Designing a small binder for an LXG domain protein

How can a small protein cover greasy side chains while accommodating the charges beside them? That is the problem posed by this helical site on an LXG domain-containing protein from Loigolactobacillus rennini, where leucines and phenylalanines lie among lysines and arginines. Nothing here was measured: every structure and every effect on binding is a computed prediction.

Target sequence: MTQIDLQRRYLQCVTFMITKLKMYVQGFRDYYQHYQALPTGKAADAERQALAVNFQRSLMNFKKLIHRFQALEVPVQYQQQHKLLVSLYQTYVTSLTTLAAALTDQKETASVEALQQRCQQSLVQIRTGLTTAYQLKQAF

Starting binder, with 78 residues: EEEKKKKKIAAAMDFVDKKIDKLYAKSNNDDDDIFDFDFDAFRDFLKEVERFIRKFFPNLNETQFYLLIIFLLTEDLD

The predicted pose of the binder on its target:
């Protein structure tokens, strides 16, 4: 495999990962919004638990995706950027894991909202990291 | 000239967002899509986006093309 072919494949994989990230982010957001829209009280406890289970399943699949991304063959010129990006994805996973546990445990609305804001902050860090790592503002 | 470039970027972002929505319209959490799994839908997505992008930015090399797509995808990530 030539260096040009490795670079092409890697950039395709980065692009693919971002398209999948957007899909997972929308899914997490949808489950969270549905969970928060349910009426208070025990009548909705089963639905909250089902949403928490779906959130956990999505998170498990997202972790598998990150594992595969981490294992990619990385061209020398992108090795530092790749390490940073994997680290940012894992920080987001950590924040999602804490939120998922809070949904499962049916924690107070205010506590759940605070954890969701931490997930959102982690996502902003991914956006910033991608922009910096690939020097996107300088190019466009 | 800067306003024309911003309009091209905005049009490209809208096109890419609509294609992403179509690409994953029936996605679910049981999907074990991995990088070694079939890329056909994603490759079709890339071909459609490239065809559209070339209308506005005809002289991009391959690296610039991927960096532009990464930029477009990243701008509305959150």
């Amino acid at each position: 495999m030539t260096q040009i072919d490795l670079q092409r494949r890697y950039l395709q994989c980065v692009t693919f990962m971002i398209t999948k990230l957007k899909m997972y982010v929308q899914g997490f957001r949808d489950y969270y919004q549905h969970y928060q829209a349910l009426p208070t009280g025990k009548a909705a406890d089963a639905e909250r638990q089902a949403l928490a289970v779906n959130f956990q399943r999505s998170l498990m699949n997202f972790k598998k995706l990150i594992h595969r991304f981490q294992a990619l063959e990385v061209p020398v010129q992108y090795q530092q950027q790749h390490k940073l990006l994997v680290s940012l994805y894992q920080t987001y996973v950590t924040s999602l894991t804490t939120l998922a546990a809070a949904l499962t445990d049916q924690k107070e609305t205010a506590s759940v909202e605070a954890l969701q804001q931490r997930c959102q902050q982690s996502l902003v860090q991914i956006r910033t990291g991608l922009t910096t790592a690939y020097q996107l503002k300088q190019a466009f | 000239e800067e306003e024309k470039k911003k309009k091209k970027i905005a049009a490209a972002m809208d096109f890419v967002d609509k294609k992403i929505d179509k690409l994953y319209a029936k996605s679910n959490n049981d999907d074990d899509d991995i990088f070694d799994f079939d890329f056909d839908a994603f490759r079709d997505f890339l071909k459609e986006v490239e065809r559209f992008i070339r209308k506005f930015f005809p002289n991009l090399n391959e690296t610039q093309f991927y960096l532009l797509i990464i930029f477009l995808l990243t701008e509305d990530l959150d």

Replacements always refer to the binder. Each mutant is built on and compared with the working design, the best so far, which changes only when a mutant improves on it.

1. In the starting binder, S27 has no steady partner and Q64 grazes target F140. Is binding preserved, improved or reduced following S27F+Q64W? Reduced, the prediction says. The new rings meet target M23 and F140, but binder Y24 loses its hydrogen bond to target T19. The added bulk may disturb the neighboring fit.

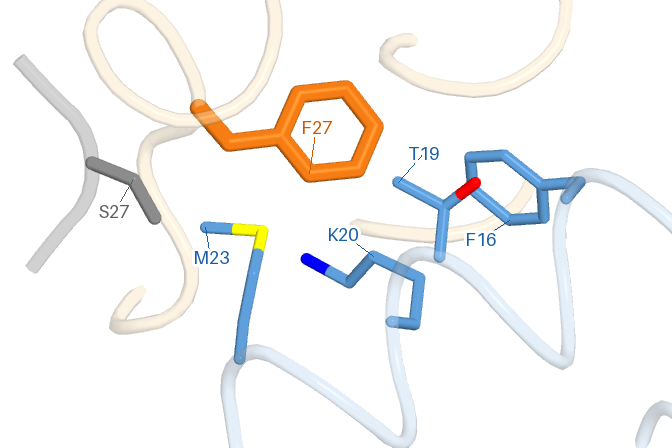
S27F near target T19, K20 and M23, with the old binder laid onto the new pose, the old side chain gray, the new one orange and target residues blue. Dashes in these pictures mark polar contacts in a single prediction; some don't hold up in repeat predictions, and the text doesn't count them.

2. F71 rests against target L136 and F140, and T74 against target R127 and L130. With F71I+T74D, would the binder hold on more firmly? No, far less firmly in the model. Isoleucine keeps the ring's partners, while aspartate bonds to target R127 and T131. Placing a charge beside L130 may cost more than those bonds repay.

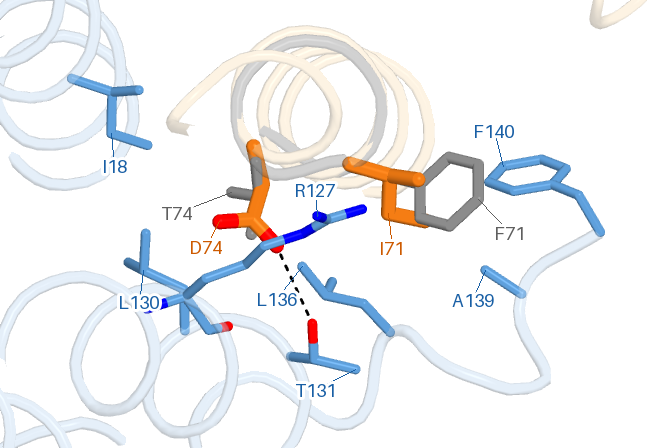
T74D and F71I with target R127, L130, T131, L136 and F140.

3. F39 touches target F16, while D78 lies along target L123 and V124 and pairs with R127. Does F39P+D78L strengthen the hold? No, predicted binding stays roughly where it was, and the working design stands. Proline loses F16, and leucine keeps its neighbors without the salt bridge. Either both losses are tolerable or other gains offset them.

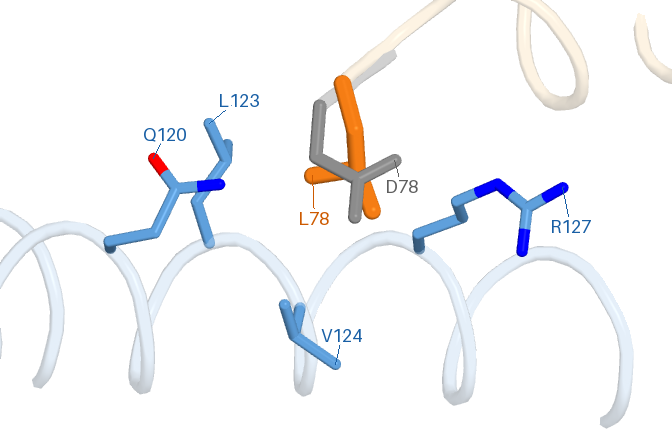
D78L beside target L123, V124 and R127.

4. Y24 hydrogen-bonds to target T19 and covers K20 and M23, while F45 also touches target T19. Is Y24N+F45Y likely to harm binding? Yes, it is predicted to be harmful. Asparagine reaches the target's T19 backbone and M23 but leaves K20, and the new tyrosine finds no steady partner. Thinner coverage of this helix may be responsible.

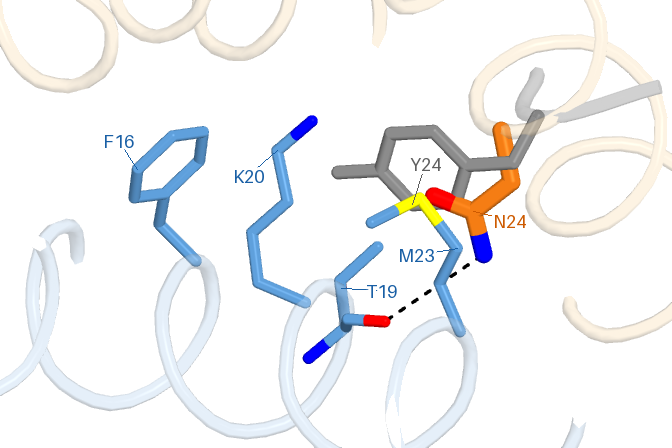
Y24N near target T19, K20 and M23.

5. Y24 covers target T19, K20 and M23; D30 and E62 pair with target R57 and R8; and L77 nestles among target L21, L123, I126 and R127. Would Y24V+D30A+E62R+L77K change binding? Yes, it is predicted to be much weaker. Valine touches target M23 and Q26, both salt bridges vanish, and lysine leaves the greasy patch. Arginine also faces a like charge in target R8, so several causes are plausible.

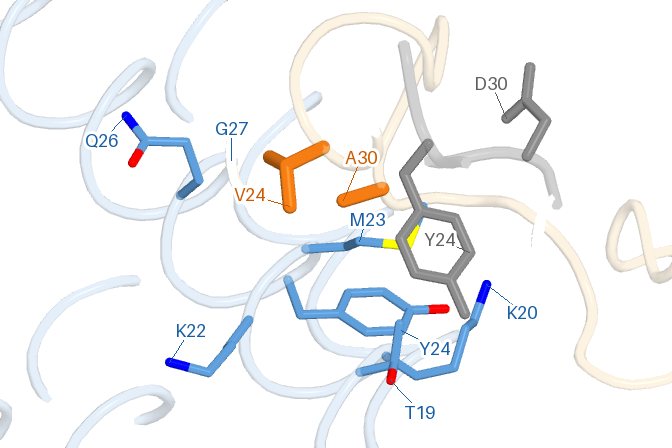
Y24V and D30A with target T19, K20, M23 and Q26.

6. F42 contacts target T15 and F16, while Y66 lies over target L11 and hydrogen-bonds to Q12. Is F42M+Y66D predicted to bind more strongly? No, it appears to bind more weakly. Methionine keeps only F16, and aspartate trades Q12 for a salt bridge with target R8. The charge pair seems a poor substitute for two aromatic rings.

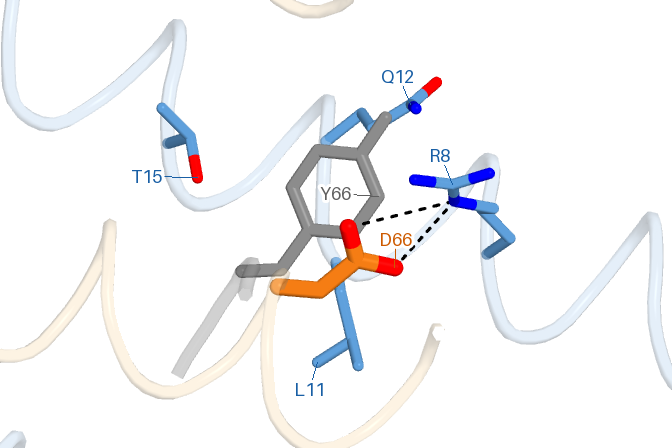
Y66D near target R8, L11 and Q12.

7. E62 forms a salt bridge with target R8, and Q64 just reaches target F140. Is binding preserved, improved or reduced after E62I+Q64F? Greatly reduced, by prediction. Isoleucine still touches R8 but cannot balance its charge, while phenylalanine settles against F140. The missing bridge, the added bulk or both could explain the drop.

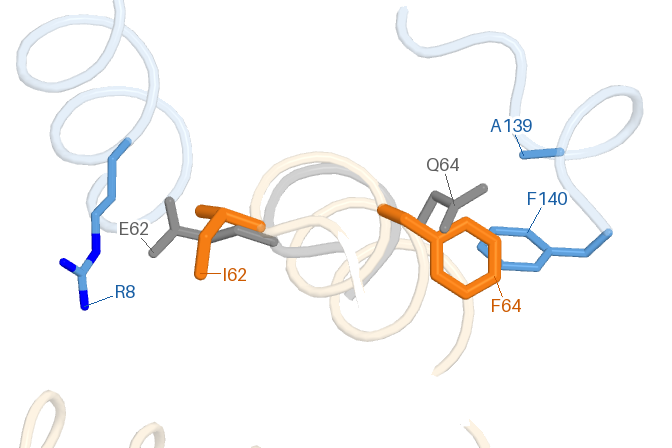
E62I and Q64F with target R8, A139 and F140.

8. Loop residue D33 pairs with target K20. In the third helix, I70 touches target V14, I18 and L136, F71 touches target L136 and F140, and T74 touches target R127 and L130. Would D33G+I70L+F71Y+T74L give a firmer hold? Yes, the modelled hold is firmer, and this becomes the working design. Glycine gives up the salt bridge, while L70, Y71 and L74 add target T15, K137 and I18 respectively. Fuller coverage of this largely nonpolar surface probably helps, though no single replacement can claim the credit.

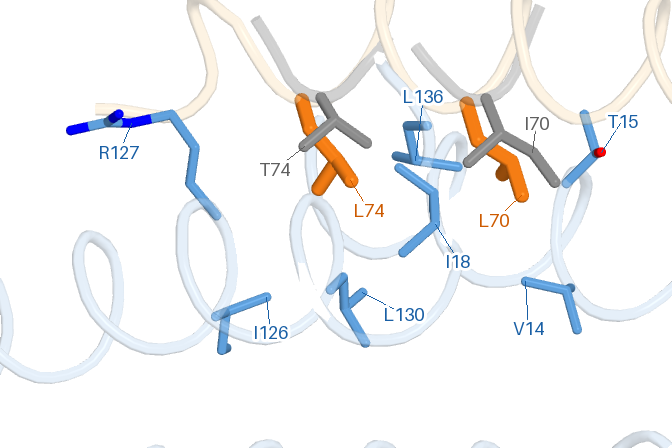
I70L and T74L among target V14, T15, I18, L130 and L136.

9. K5 now hydrogen-bonds to the backbone of target F140, and L73 lies against target I18, T19 and K22. Does K5I+L73D strengthen binding? No, predicted binding gets much weaker. Isoleucine loses F140, while aspartate bonds to T19 and K22 but also sits against I18. Stripping water from a charge beside that greasy residue may be expensive.

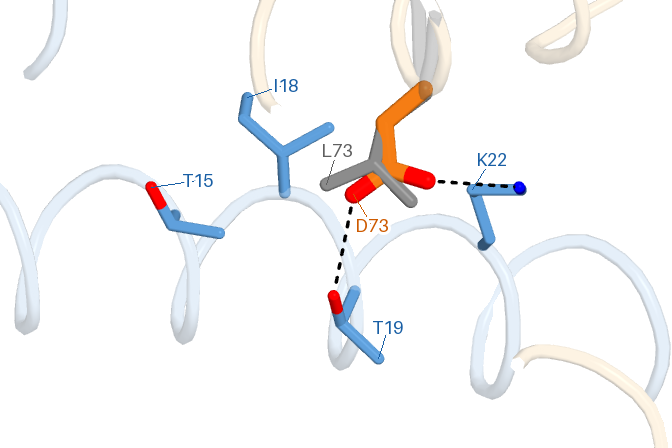
L73D beside target I18, T19 and K22.

10. L67 contacts target Y134 and L136, and D76 pairs with target K22. Is L67G+D76Y likely to be harmful? Yes, the predicted harm is large. Glycine makes no steady contact, and tyrosine swaps the salt bridge for a hydrogen bond to K22. Glycine within a helix may both leave a cavity and loosen the fold.

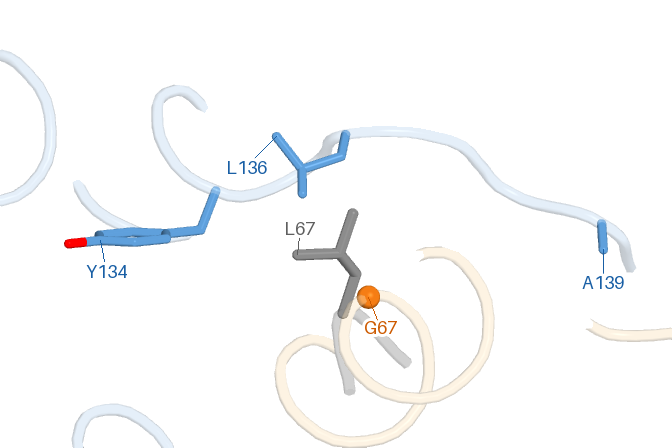
L67G near target Y134, L136 and A139.

11. N29 hydrogen-bonds to target Y31, and loop residue F37 touches target R9, C13 and F16. Would N29A+F37P leave the binder holding any differently? Yes, more strongly in the prediction, so both replacements are carried forward. Alanine has no steady partner, and proline keeps only C13 and F16. These contacts do not explain the gain, though alanine may steady the helix or proline the loop.

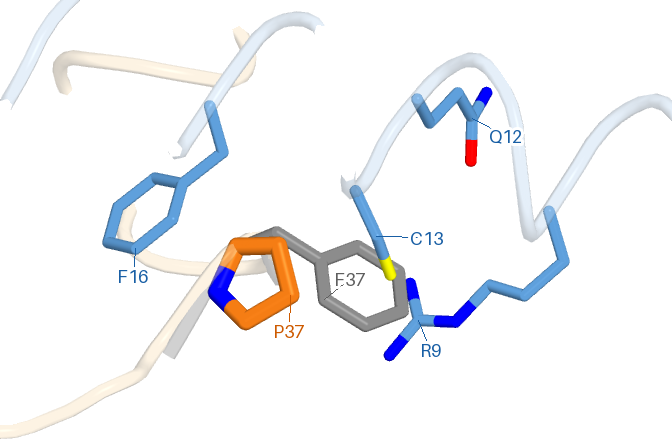
F37P with target R9, C13 and F16.

12. N28 grazes target M23, D32 target N61 and K64, and D36 target F16, while Y66 hydrogen-bonds to target Q12. Is N28K+D32T+D36S+Y66F predicted to bind more strongly? No, it appears weaker. Lysine pairs with target D30, but threonine and serine make little or no contact. Phenylalanine stays against target L11 and Q12 without the hydrogen bond, hinting that the tyrosine hydroxyl is useful.

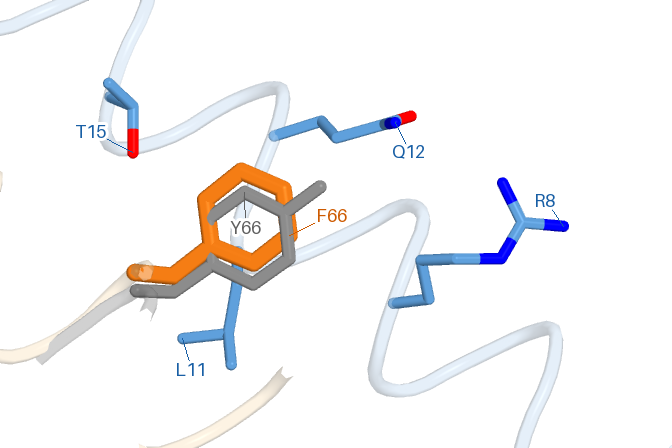
Y66F beside target L11 and Q12.

13. D32 brushes target N61 and K64, and I34 brushes target F16, K20 and L65. Is binding preserved, improved or reduced with D32T+I34D? The model says reduced. Threonine remains peripheral, aspartate pairs with target K64, and more salt bridges appear nearby. Binder F35 loses target L72, however, so the loop may be trading nonpolar contact for less useful charge pairs.

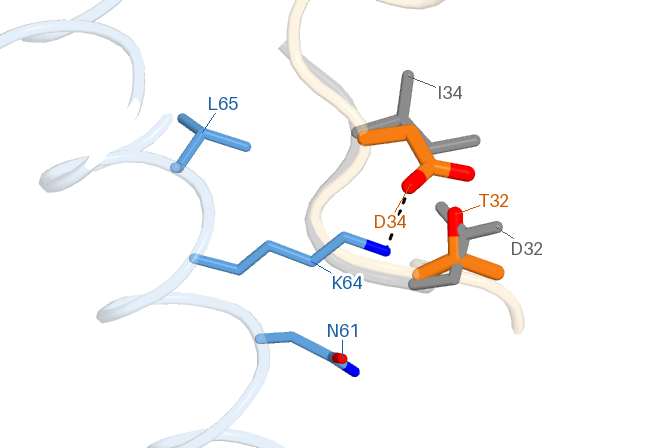
I34D and D32T near target N61, K64 and L65.

14. D36 skims target F16, D38 pairs with target R9, Y66 bonds to target Q12, and L74 contacts target I18, R127 and L130. With D36F+D38Y+Y66M+L74Y, would the grip be firmer? No, it is predicted to be far looser. F36 finds no partner, Y38 moves to target F16, T19 and K20, and M66 lacks the hydrogen bond. Y74 leaves target I18 and L130, suggesting that its ring does not fit between them.

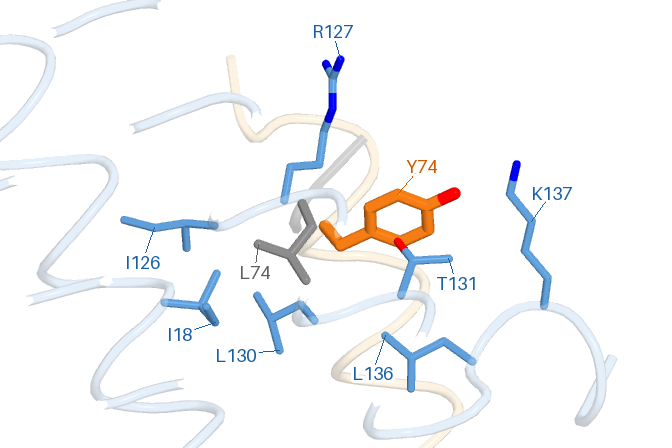
L74Y with target I18, R127, L130 and T131.

15. Y71 spans target L136, K137 and F140, while L74 sits against target I18, R127 and L130. Does Y71Q+L74M strengthen the hold? No, computed binding weakens sharply. Methionine keeps leucine's partners, but glutamine makes only glancing contact. The missing ring is the likelier cause, although the two replacements are not separated.

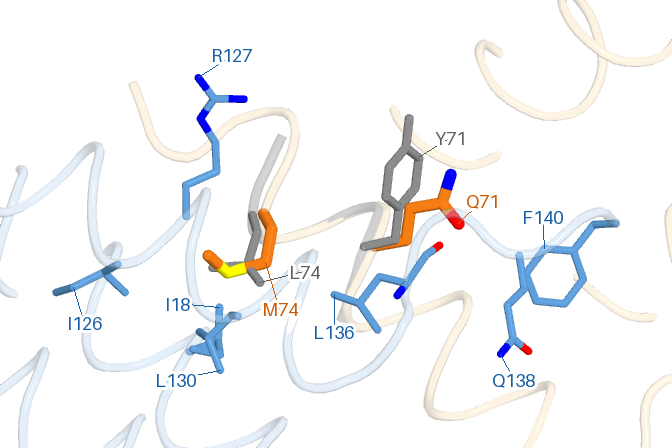
L74M and Y71Q near target I18, L130, L136 and F140.

16. D31 pairs with target K20 and touches M23, Y24 and N61 on the target, while D36 hardly reaches target F16. Is D31G+D36T likely to be harmful? No, it is predicted to be beneficial, and the mutant becomes the working design. Glycine's backbone bonds to target R57, threonine meets target K20, and binder Y24 shifts from target T19 toward Q26 and G27. A more pliable, less acidic loop may settle better here.

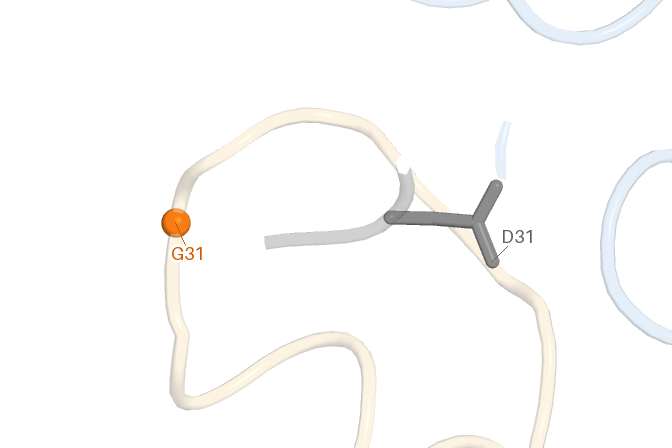
D31G, with the old binder laid onto the new pose and no target residue close enough to be drawn.

17. D17 lightly touches target K22, and the backbone of G33 bonds to target S58 and N61. Would D17N+G33A alter binding? Yes, the model has it binding far more weakly. Asparagine stays marginal, whereas alanine loses both backbone bonds and neighboring loop residues lose contacts too. The loop may need a bend that glycine adopts more easily, or may lack room for a methyl group.

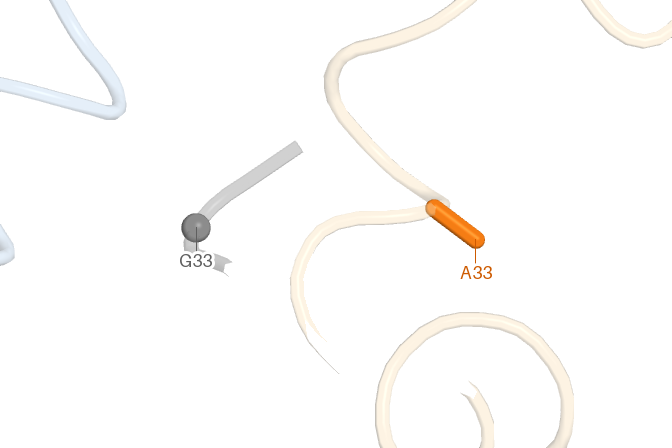
G33A, with the old binder laid onto the new pose and no target residue near enough to be drawn.

18. F45 now only grazes target T19, while Y71 covers target T131, L136, K137 and F140. Is F45N+Y71R predicted to bind more strongly? No, it appears far weaker. Asparagine has no steady partner, arginine retains only L136, and the binder shifts on the target. Losing the rings may remove an anchor and unsettle the binder's own core.

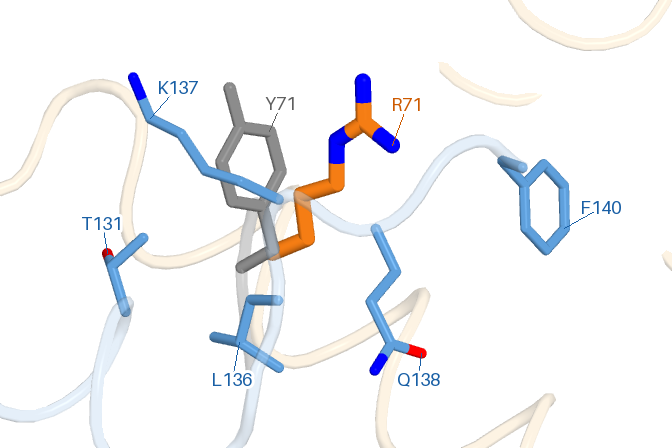
Y71R with target T131, L136, K137 and F140.

19. Q64 touches target A139, and Y71 covers target T131, L136, K137 and F140. Is binding preserved, improved or reduced following Q64L+Y71W? It is predicted to fall steeply. Leucine moves to F140, tryptophan loses T131, and binder I9 and F57 both lose target F140. The new side chains may crowd a corner that already fits closely.

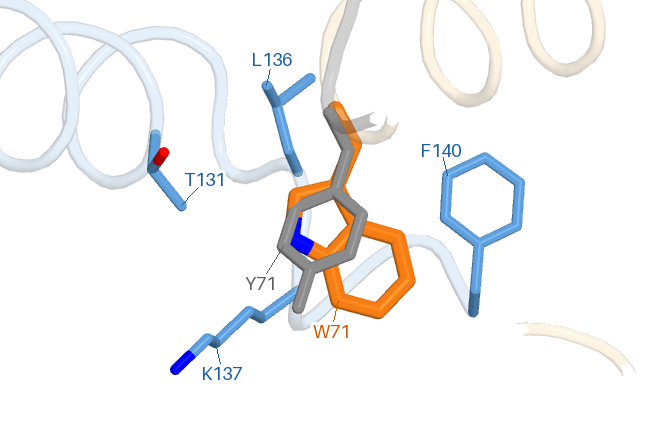
Y71W beside target T131, L136, K137 and F140.

The best design is mutant 16, which carries N29A+D31G+D33G+D36T+F37P+I70L+F71Y+T74L. It is predicted to bind far better than the starting binder, and its modelled interface is confident.

Final binder: EEEKKKKKIAAAMDFVDKKIDKLYAKSNADGDGIFTPDFDAFRDFLKEVERFIRKFFPNLNETQFYLLILYLLLEDLD

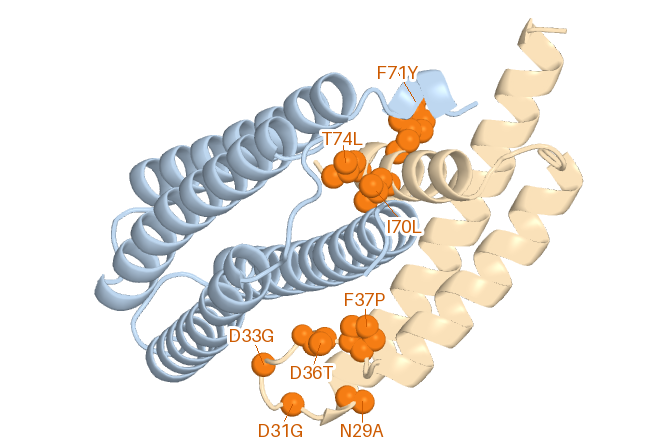
The final complex, with the target pale blue, the binder pale orange and side chains that differ from the start as orange spheres.

What does this target want? Every mutant combines replacements, so preferences at single positions remain inferences. The predictions favor a nonpolar face on the binder's third helix, with leucines at 67, 70, 73 and 74 covering target V14, I18, L130 and L136, followed by L77 near target L21 and I126. They favor tyrosine at 71 against target L136 and F140, tyrosine at 66 for its hydrogen bond to target Q12, and acidic E62 and D76 facing target R8 and K22.

Elsewhere, the favored binder keeps aromatic Y24, F35 and F42 around target F16 and M23. Its loop has glycines at 31 and 33, whose backbones bond to target R57, S58 and N61, along with threonine at 36 and proline at 37. The predictions argue against charges at binder positions 73, 74 and 77, large greasy side chains at 64, and giving up Y71 or G33. A new salt bridge seems a poor bargain here when it costs a close nonpolar fit.